The target is a PBS lyase from Methanoculleus, possibly a single domain of it: MPTIDEIDTMRDARDVDGLIRALADPDEFVRSQAALSLGTLADPRAEEPLARVKSEDPSASVREAAATAHRWVVGRLREIEATR

The starting binder is an antibody Fv: VH: QVQLQQSGPEVVKPGASVKMSCKASGYTFDDYPMHWVRQKPGQGLDWIGYIFPGDGDTDYDEKFKGKATLTSDTSTSTAYMELSSLRSEDTAVYYCARTPFDLALFGVFAYWGQGTLVTVSS VL: DIVMTQSPDSLAVSLGERVTMNCKSSQSLYYSKYSSSPLAWYQQKPGQSPKLLIYWASTRASGVPDRFSGSGSGTDFTLTISSVQAEDVAVYYCQQQYSSYTFGGGTKLEIK

This is the structural model for those sequences.
């Protein structure tokens, strides 16, 4: 299980799969930071995991982080599609 | 520049409902949650809940479930809060507030409306 | 929920004095590797809405004068104003950034 300190390392290394795994961490602050990090990376792989977390996570702060990050990812995907 | 302009003060009787507004500008309204915070006279700050305007998703602190209802109108960039079954202890200033886009500032409120005073008097 | 307790409830000082106020959380806000805690401070001047001063315990928000500083980690946090100005008359609130949105009860600062 990644620590909160490892979330910043994963984001800097663009470790999307690691950050997606951190969305299941028992610590709600780790989950919220992982969600926000995925949002800033805006990798399409994060869309479905973030959508699930925003609706299902027991923590209000995690649901908010995931919803925000999900919009950032979706917005980026729409930008890419519009330039095709 | 992010700006949050709230509706004017309300004086209402116990048992009534009130609906107040928060008009946003300077950012993409749909993309950020709008939060609401209560401040009773001479007291501190209580988080009420938030709404994501784009899809209408809401979340509330437990003590405000059944009391507050959050809605929005994306065509006018306006968030609304309705308070029902008002009692004298609901007299307070109600703020809309927003978290910033910056990752390091998540969980804090960098932008605040000017507040809406609701006075419940018999 | 995390309970945030501020002290003192109020204080009055002369212009130019150094002021210290405290915030304590009911559980640790420790973020071990970065020596930082997710803790914010707000200033609310009379008749105004709150204004963000400090986040992550010690980082000043944009436009905040450097006479304001924050310190502490874990459960004990301090806001310091190195030389109080007349415009610093306000209530100061701490808020934990760790989970949910919990504020302290506030510290009121007045000028003698």
């Amino acid at each position: 299980m990644p620590t909160i300190d490892e979330i910043d390392t994963m984001r800097d290394a663009r470790d999307v799969d690691g950050l997606i795994r951190a969305l299941a961490d028992p610590d709600e602050f780790v989950r919220s930071q992982a969600a926000l990090s995925l949002g800033t990376l805006a990798d399409p792989r994060a869309e479905e995991p973030l959508a699930r977390v925003k609706s299902e996570d027991p923590s209000a702060s995690v649901r908010e982080a995931a919803a925000t990050a999900h919009r950032w990812v979706v917005g980026r995907l729409r930008e890419i599609e519009a330039t095709r | 520049q992010v700006q949050l302009q709230q509706s004017g003060p309300e004086v209402v009787k116990p048992g009534a409902s009130v609906k107040m507004s928060c008009k946003a500008s300077g950012y993409t309204f749909d993309d950020y949650p709008m939060h609401w915070v209560r401040q009773k006279p001479g007291q501190g700050l209580d988080w009420i809940g938030y709404i994501f305007p784009g899809d209408g998703d809401t979340d509330y602190d437990e003590k405000f479930k059944g009391k507050a209802t959050l809605t929005s109108d994306t065509s006018t960039s306006t968030a609304y809060m309705e308070l029902s079954s008002l009692r004298s202890e609901d007299t307070a200033v109600y703020y809309c507030a927003r978290t910033p886009f910056d990752l390091a500032l998540f969980g804090v409120f960098a932008y605040w409306g000017q507040g809406t005073l609701v006075t419940v008097s018999s | 929920d995390i309970v945030m307790t501020q002290s003192p409830d109020s204080l009055a000082v002369s212009l130019g004095e150094r002021v210290t106020m405290n915030c304590k959380s009911s559980q640790s806000l420790y973020y071990s590797k970065y020596s930082s805690s997710p803790l914010a401070w707000y200033q609310q001047k009379p008749g105004q809405s709150p204004k963000l001063l400090i986040y992550w315990a010690s980082t000043r928000a944009s436009g905040v004068p450097d006479r304001f500083s924050g310190s502490g980690s874990g459960t004990d946090f301090t806001l310091t104003i190195s030389s109080v100005q007349a415009e610093d008359v306000a209530v100061y609130y701490c808020q934990q950034q760790y989970s949910s949105y919990t504020f302290g009860g506030g510290t009121k600062l007045e000028i003698k």

The site is mostly helical. It includes an acidic Glu64, the basic Lys54, Arg63 and Arg71, and hydrophobic patches around Ile4, Phe29, Leu36 and Trp72. Binder residues are marked HC (heavy chain) or LC (light chain) and numbered sequentially along each chain; unmarked residues belong to the target. All structures here are predictions, and all outcomes are computed from them, not measured.

What does LC Ser100Gly do in CDR-L3?

Result: The candidate is level with the starting design by the score and is not kept. Serine and glycine both just graze Ser61, so this side chain seems to contribute little.

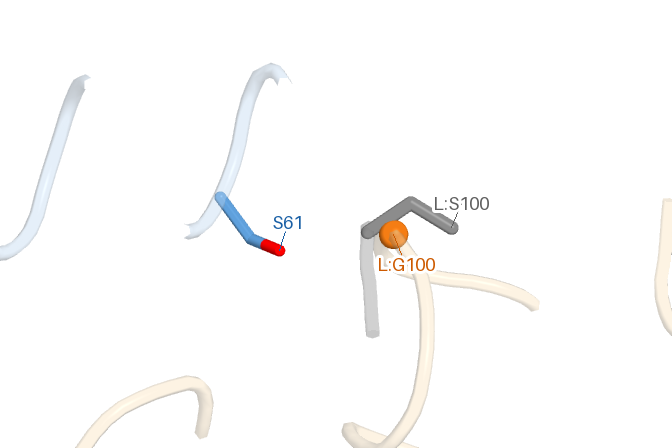
LC Ser100Gly near Ser61, with the old side chain in gray, the new one in orange and target residues in blue. The close-ups each come from a single predicted structure, whose polar contacts are dashed; a bond that most other predictions lack is treated as absent in the text.

How does HC Gly107Gln fare in CDR-H3?

Result: It outperforms the starting design in silico and becomes the current lead. Glycine has no stable contact, and glutamine only brushes Ser61, which hardly explains the gain. Replacing a flexible glycine may steady the loop.

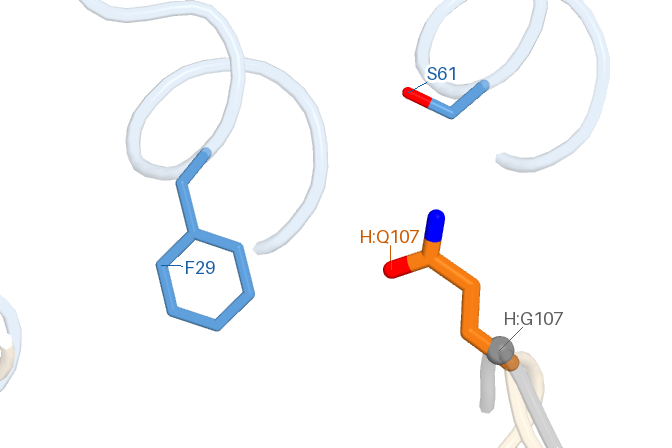
HC Gly107Gln with Phe29 and Ser61.

What happens when HC Pro33Thr in CDR-H1 is paired with LC Ser32Thr in CDR-L1?

Result: The score is essentially unchanged, and neither mutation is kept. HC Thr33 rests against Glu64 as proline does and adds a hydrogen bond. Meanwhile, LC position 32 loses its faint contact with Thr3 and Asp5, and LC Lys33 leaves Asp5. The effects may cancel, or each may be small.

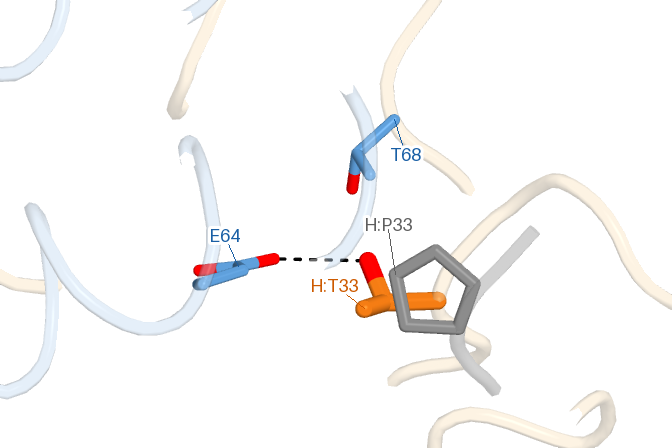
HC Pro33Thr with Glu64 and Thr68.

What about HC Pro33Gly together with HC Thr99Arg in CDR-H3?

Result: This candidate is predicted to bind far better, and both mutations enter the current lead. HC Thr99 has no lasting contact, whereas arginine forms a salt bridge with Glu64 and a hydrogen bond to Ser61. HC Gly33 gives up most of proline's contact with Glu64, and HC Asp31 and HC Tyr32 gain contacts with Thr68. Some light-chain contacts go, including the hydrogen bond from LC Tyr101 to Glu64. Glycine plausibly makes room for the charge pair, though neither mutation is tested alone.

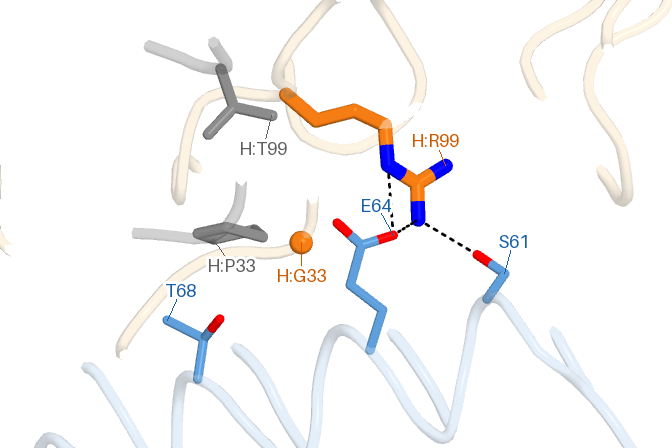
HC Thr99Arg and HC Pro33Gly with Ser61, Glu64 and Thr68.

How does HC Gly33Ser compare?

Result: It is far inferior to the current lead by the score and is dropped. Serine sits against Glu64 and hydrogen-bonds to it, but HC Asp30 loses its salt bridge with Arg71, and HC Asp31 loses its backbone hydrogen bond to Thr68 and its packing against Arg71. With HC Arg99 present, even a small side chain here may displace CDR-H1, costing more than the new bond provides.

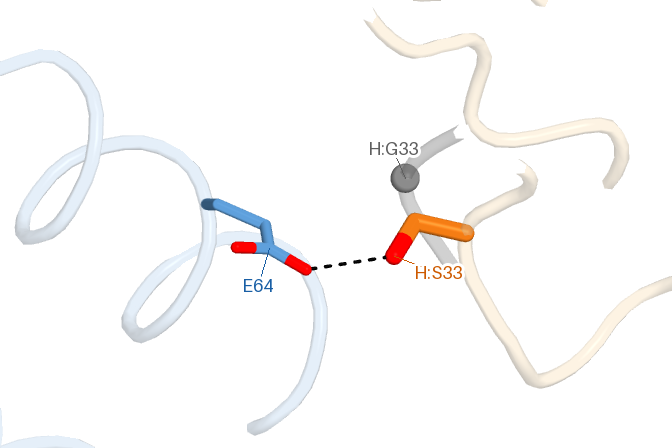
HC Gly33Ser beside Glu64.

What is the effect of HC Tyr32Phe in CDR-H1?

Result: Predicted binding holds steady, and tyrosine stays. Phenylalanine preserves the contact with Thr68 and also reaches Trp72, suggesting that the ring matters more than its hydroxyl.

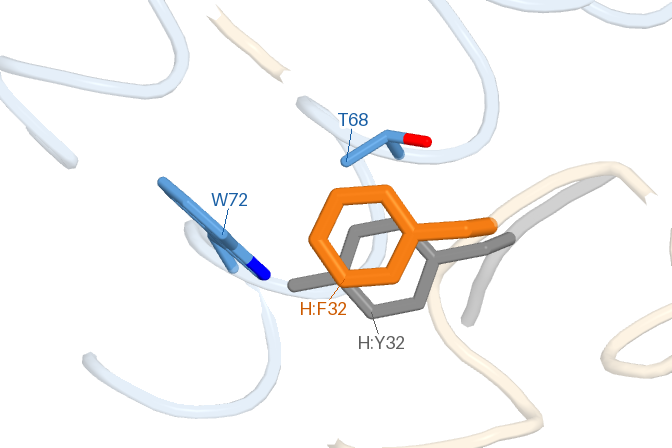
HC Tyr32Phe with Thr68 and Trp72.

What comes of LC Ser99His in CDR-L3?

Result: The candidate ties with the current lead in silico and is set aside. Both residues lie against Glu28, and histidine adds a hydrogen bond. That bond may do little more than replace one to water.

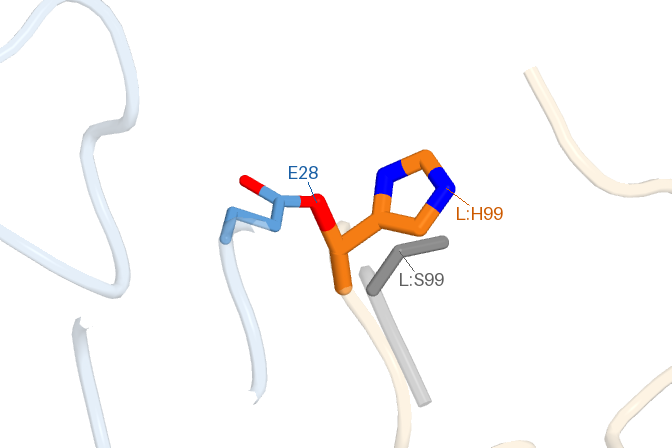
LC Ser99His beside Glu28.

How does HC Asp57Ile perform in CDR-H2?

Result: It underperforms in silico, so aspartate remains. The salt bridge to Arg63 is lost, and isoleucine merely skims Lys54. HC Asp59 picks up a bridge to Arg63, apparently without making up the loss. A hydrocarbon side chain seems poorly suited to this basic patch.

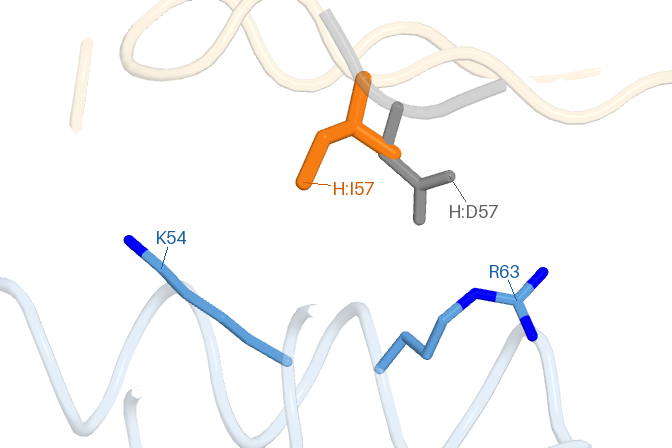
HC Asp57Ile with Lys54 and Arg63.

What does HC Asp31Glu change in CDR-H1?

Result: The score barely moves, and the mutation is not adopted. The longer acid keeps the backbone hydrogen bond to Thr68 and still lies against Arg71, but exchanges the Arg71 salt bridge for a hydrogen bond to Trp72. The trade looks roughly even.

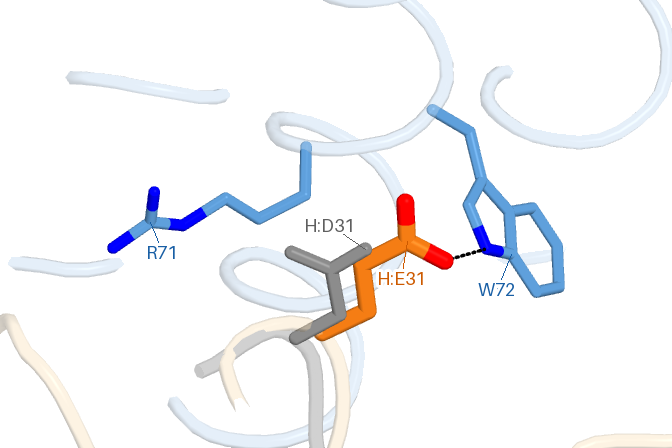
HC Asp31Glu with Arg71 and Trp72.

How about HC Asp59Trp in CDR-H2?

Result: The candidate is predicted to bind worse and is discarded. Aspartate touches Ala60, while tryptophan covers both Ala60 and Arg63. Despite the wider contact, removing a negative charge near Arg63, or adding bulk there, may be costly.

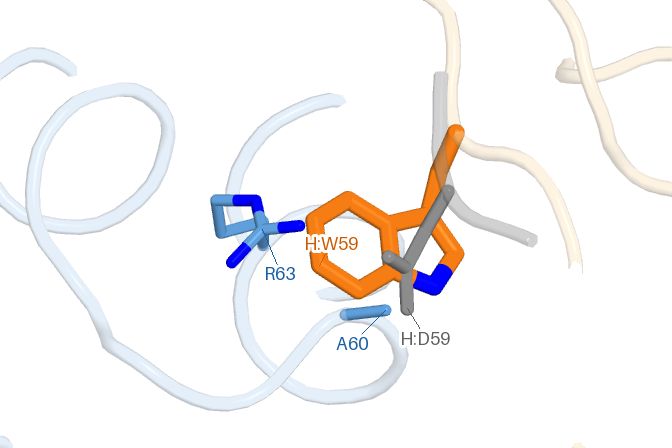
HC Asp59Trp with Ala60 and Arg63.

What follows from HC Phe106Leu in CDR-H3?

Result: It is superior by the score and becomes the current lead. Phenylalanine presses against Leu36, Glu64 and Ala65, yet leucine makes no consistent target contact. HC Phe101 also leaves Gly39 and Ala69, while HC Tyr32 gains Trp72 and LC Pro38 regains Phe29. The large ring may hinder the seating of neighbouring loops, although the contacts alone do not establish this.

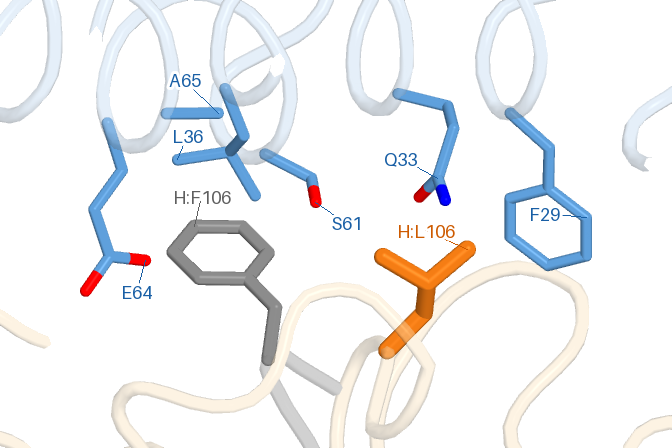
HC Phe106Leu with Phe29, Gln33, Leu36, Ser61, Glu64 and Ala65.

How do HC Leu105Phe and HC Leu106Ala fare together?

Result: The pair matches the current lead in silico and is not carried forward. HC Phe105 reaches Ile4 and Gln33, where leucine has no steady contact. At HC position 106, alanine stays clear of the target, as leucine does. The added packing brings no net gain, though opposing effects cannot be excluded.

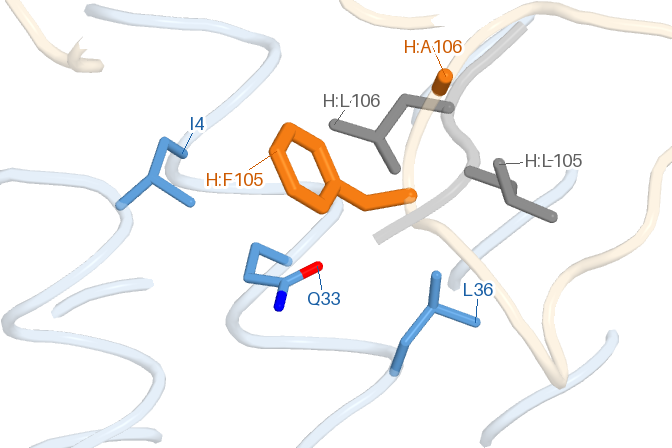
HC Leu105Phe and HC Leu106Ala with Ile4, Gln33 and Leu36, the old binder overlaid on the new pose.

What does LC Tyr31Ile do in CDR-L1?

Result: Predicted binding is worse, and tyrosine is retained. Its ring lies against Ile4, Asp27 and Phe29, and it hydrogen-bonds to Asp27. Isoleucine keeps only Phe29. This mixed surface appears to need both the reach and the polar tip of tyrosine.

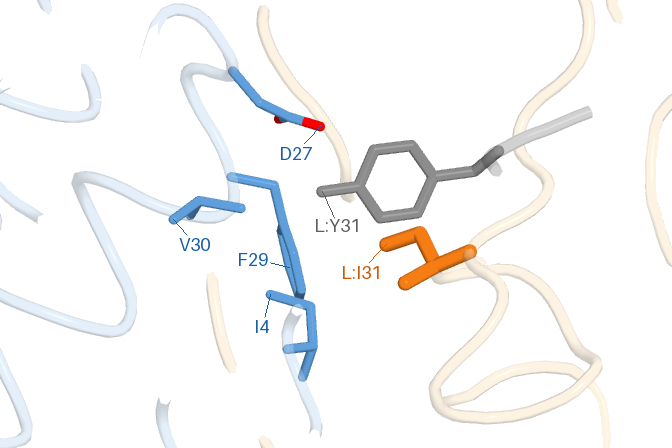
LC Tyr31Ile with Ile4, Asp27, Phe29 and Val30.

How does HC Phe52Tyr compare in CDR-H2?

Result: This mutation is inferior by the score and is left out. Phenylalanine lies across Ala67, Thr68 and Arg71. Tyrosine adds hydrogen bonds to Ala67 and Thr68, but its packing shifts from Thr68 to Glu64, and HC Asp55 loses its salt bridge with Lys54. Accommodating the hydroxyl may push the loop out of position.

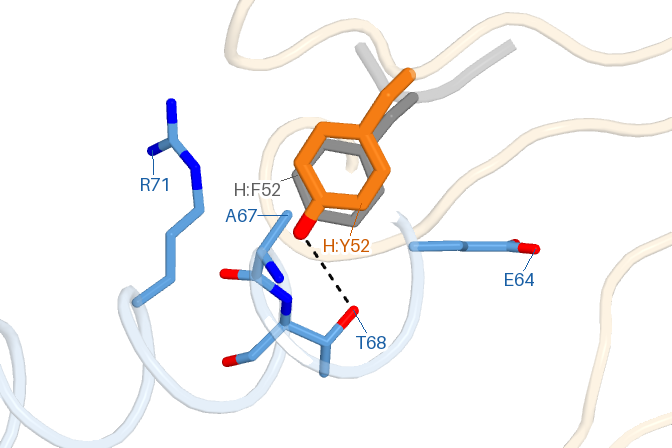
HC Phe52Tyr with Glu64, Ala67, Thr68 and Arg71.

What happens with HC Gly33Ala plus LC Lys33Leu in CDR-L1?

Result: The candidate underperforms in silico, and the current lead stands. Alanine contacts Glu64 more closely than glycine does. LC Lys33 lies against Asp27 and shares a backbone hydrogen bond with Ile4, and leucine keeps neither contact. Despite gains elsewhere, the links from HC Arg99 to Ser61, HC Asp57 to Arg63 and LC Tyr31 to Asp27 also break. Either mutation could be responsible, though crowding at HC position 33 would agree with the serine result.

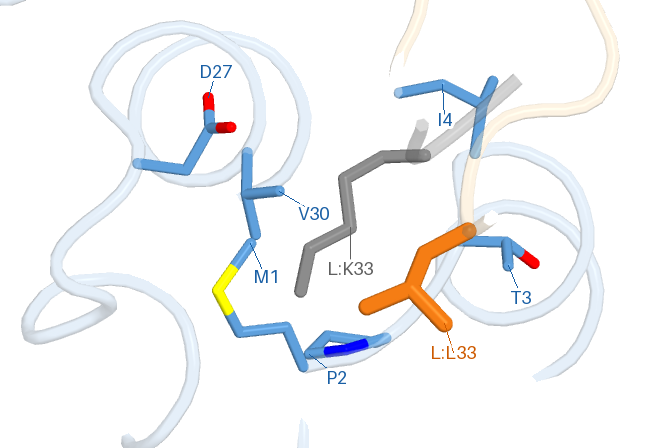
LC Lys33Leu with Met1, Pro2, Thr3, Ile4, Asp27 and Val30.

The best design overall carries HC Pro33Gly, HC Thr99Arg, HC Phe106Leu and HC Gly107Gln, with an unchanged light chain. Its interface is confidently modelled, and it is predicted to bind far better than the starting design: VH: QVQLQQSGPEVVKPGASVKMSCKASGYTFDDYGMHWVRQKPGQGLDWIGYIFPGDGDTDYDEKFKGKATLTSDTSTSTAYMELSSLRSEDTAVYYCARRPFDLALLQVFAYWGQGTLVTVSS VL: DIVMTQSPDSLAVSLGERVTMNCKSSQSLYYSKYSSSPLAWYQQKPGQSPKLLIYWASTRASGVPDRFSGSGSGTDFTLTISSVQAEDVAVYYCQQQYSSYTFGGGTKLEIK

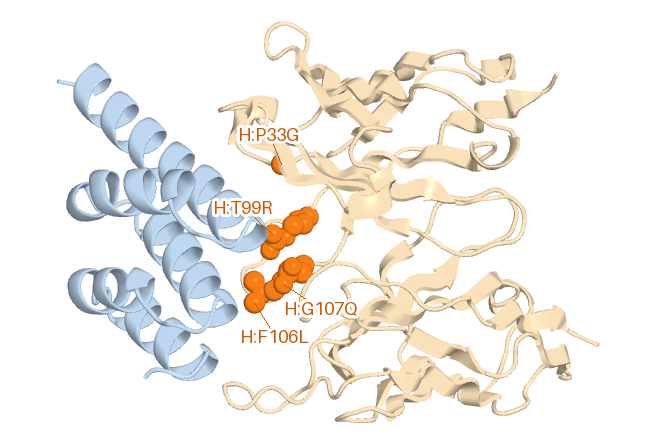
The final complex, with the target in pale blue, the binder in pale orange and side chains that differ from the start as orange spheres.

For this target, the predictions favor surrounding Glu64 with HC Arg99, HC His35 and HC Tyr50, with glycine at HC position 33 apparently leaving room. They favor acids facing the basic residues: HC Asp30 and HC Asp31 at Arg71, HC Asp55 at Lys54, and HC Asp57 at Arg63, with HC Asp59 alongside. Aromatic rings suit HC position 32, against Thr68 and Trp72, and HC position 52, where phenylalanine is preferred. LC Tyr31, LC Tyr34 and LC Trp56 cover the Ile4 and Phe29 patch, while HC Leu103 meets Arg11 and Leu36. Glutamine at HC position 107 and leucine at HC position 106 are favored despite little direct contact.

The predictions argue against a side chain at HC position 33 alongside HC Arg99, hydrophobic replacements for the CDR-H2 acids, a hydroxyl on HC Phe52, phenylalanine at HC position 106 and isoleucine in place of LC Tyr31. An extra hydrogen bond is no assurance of better predicted binding, especially when existing salt bridges are lost along the way.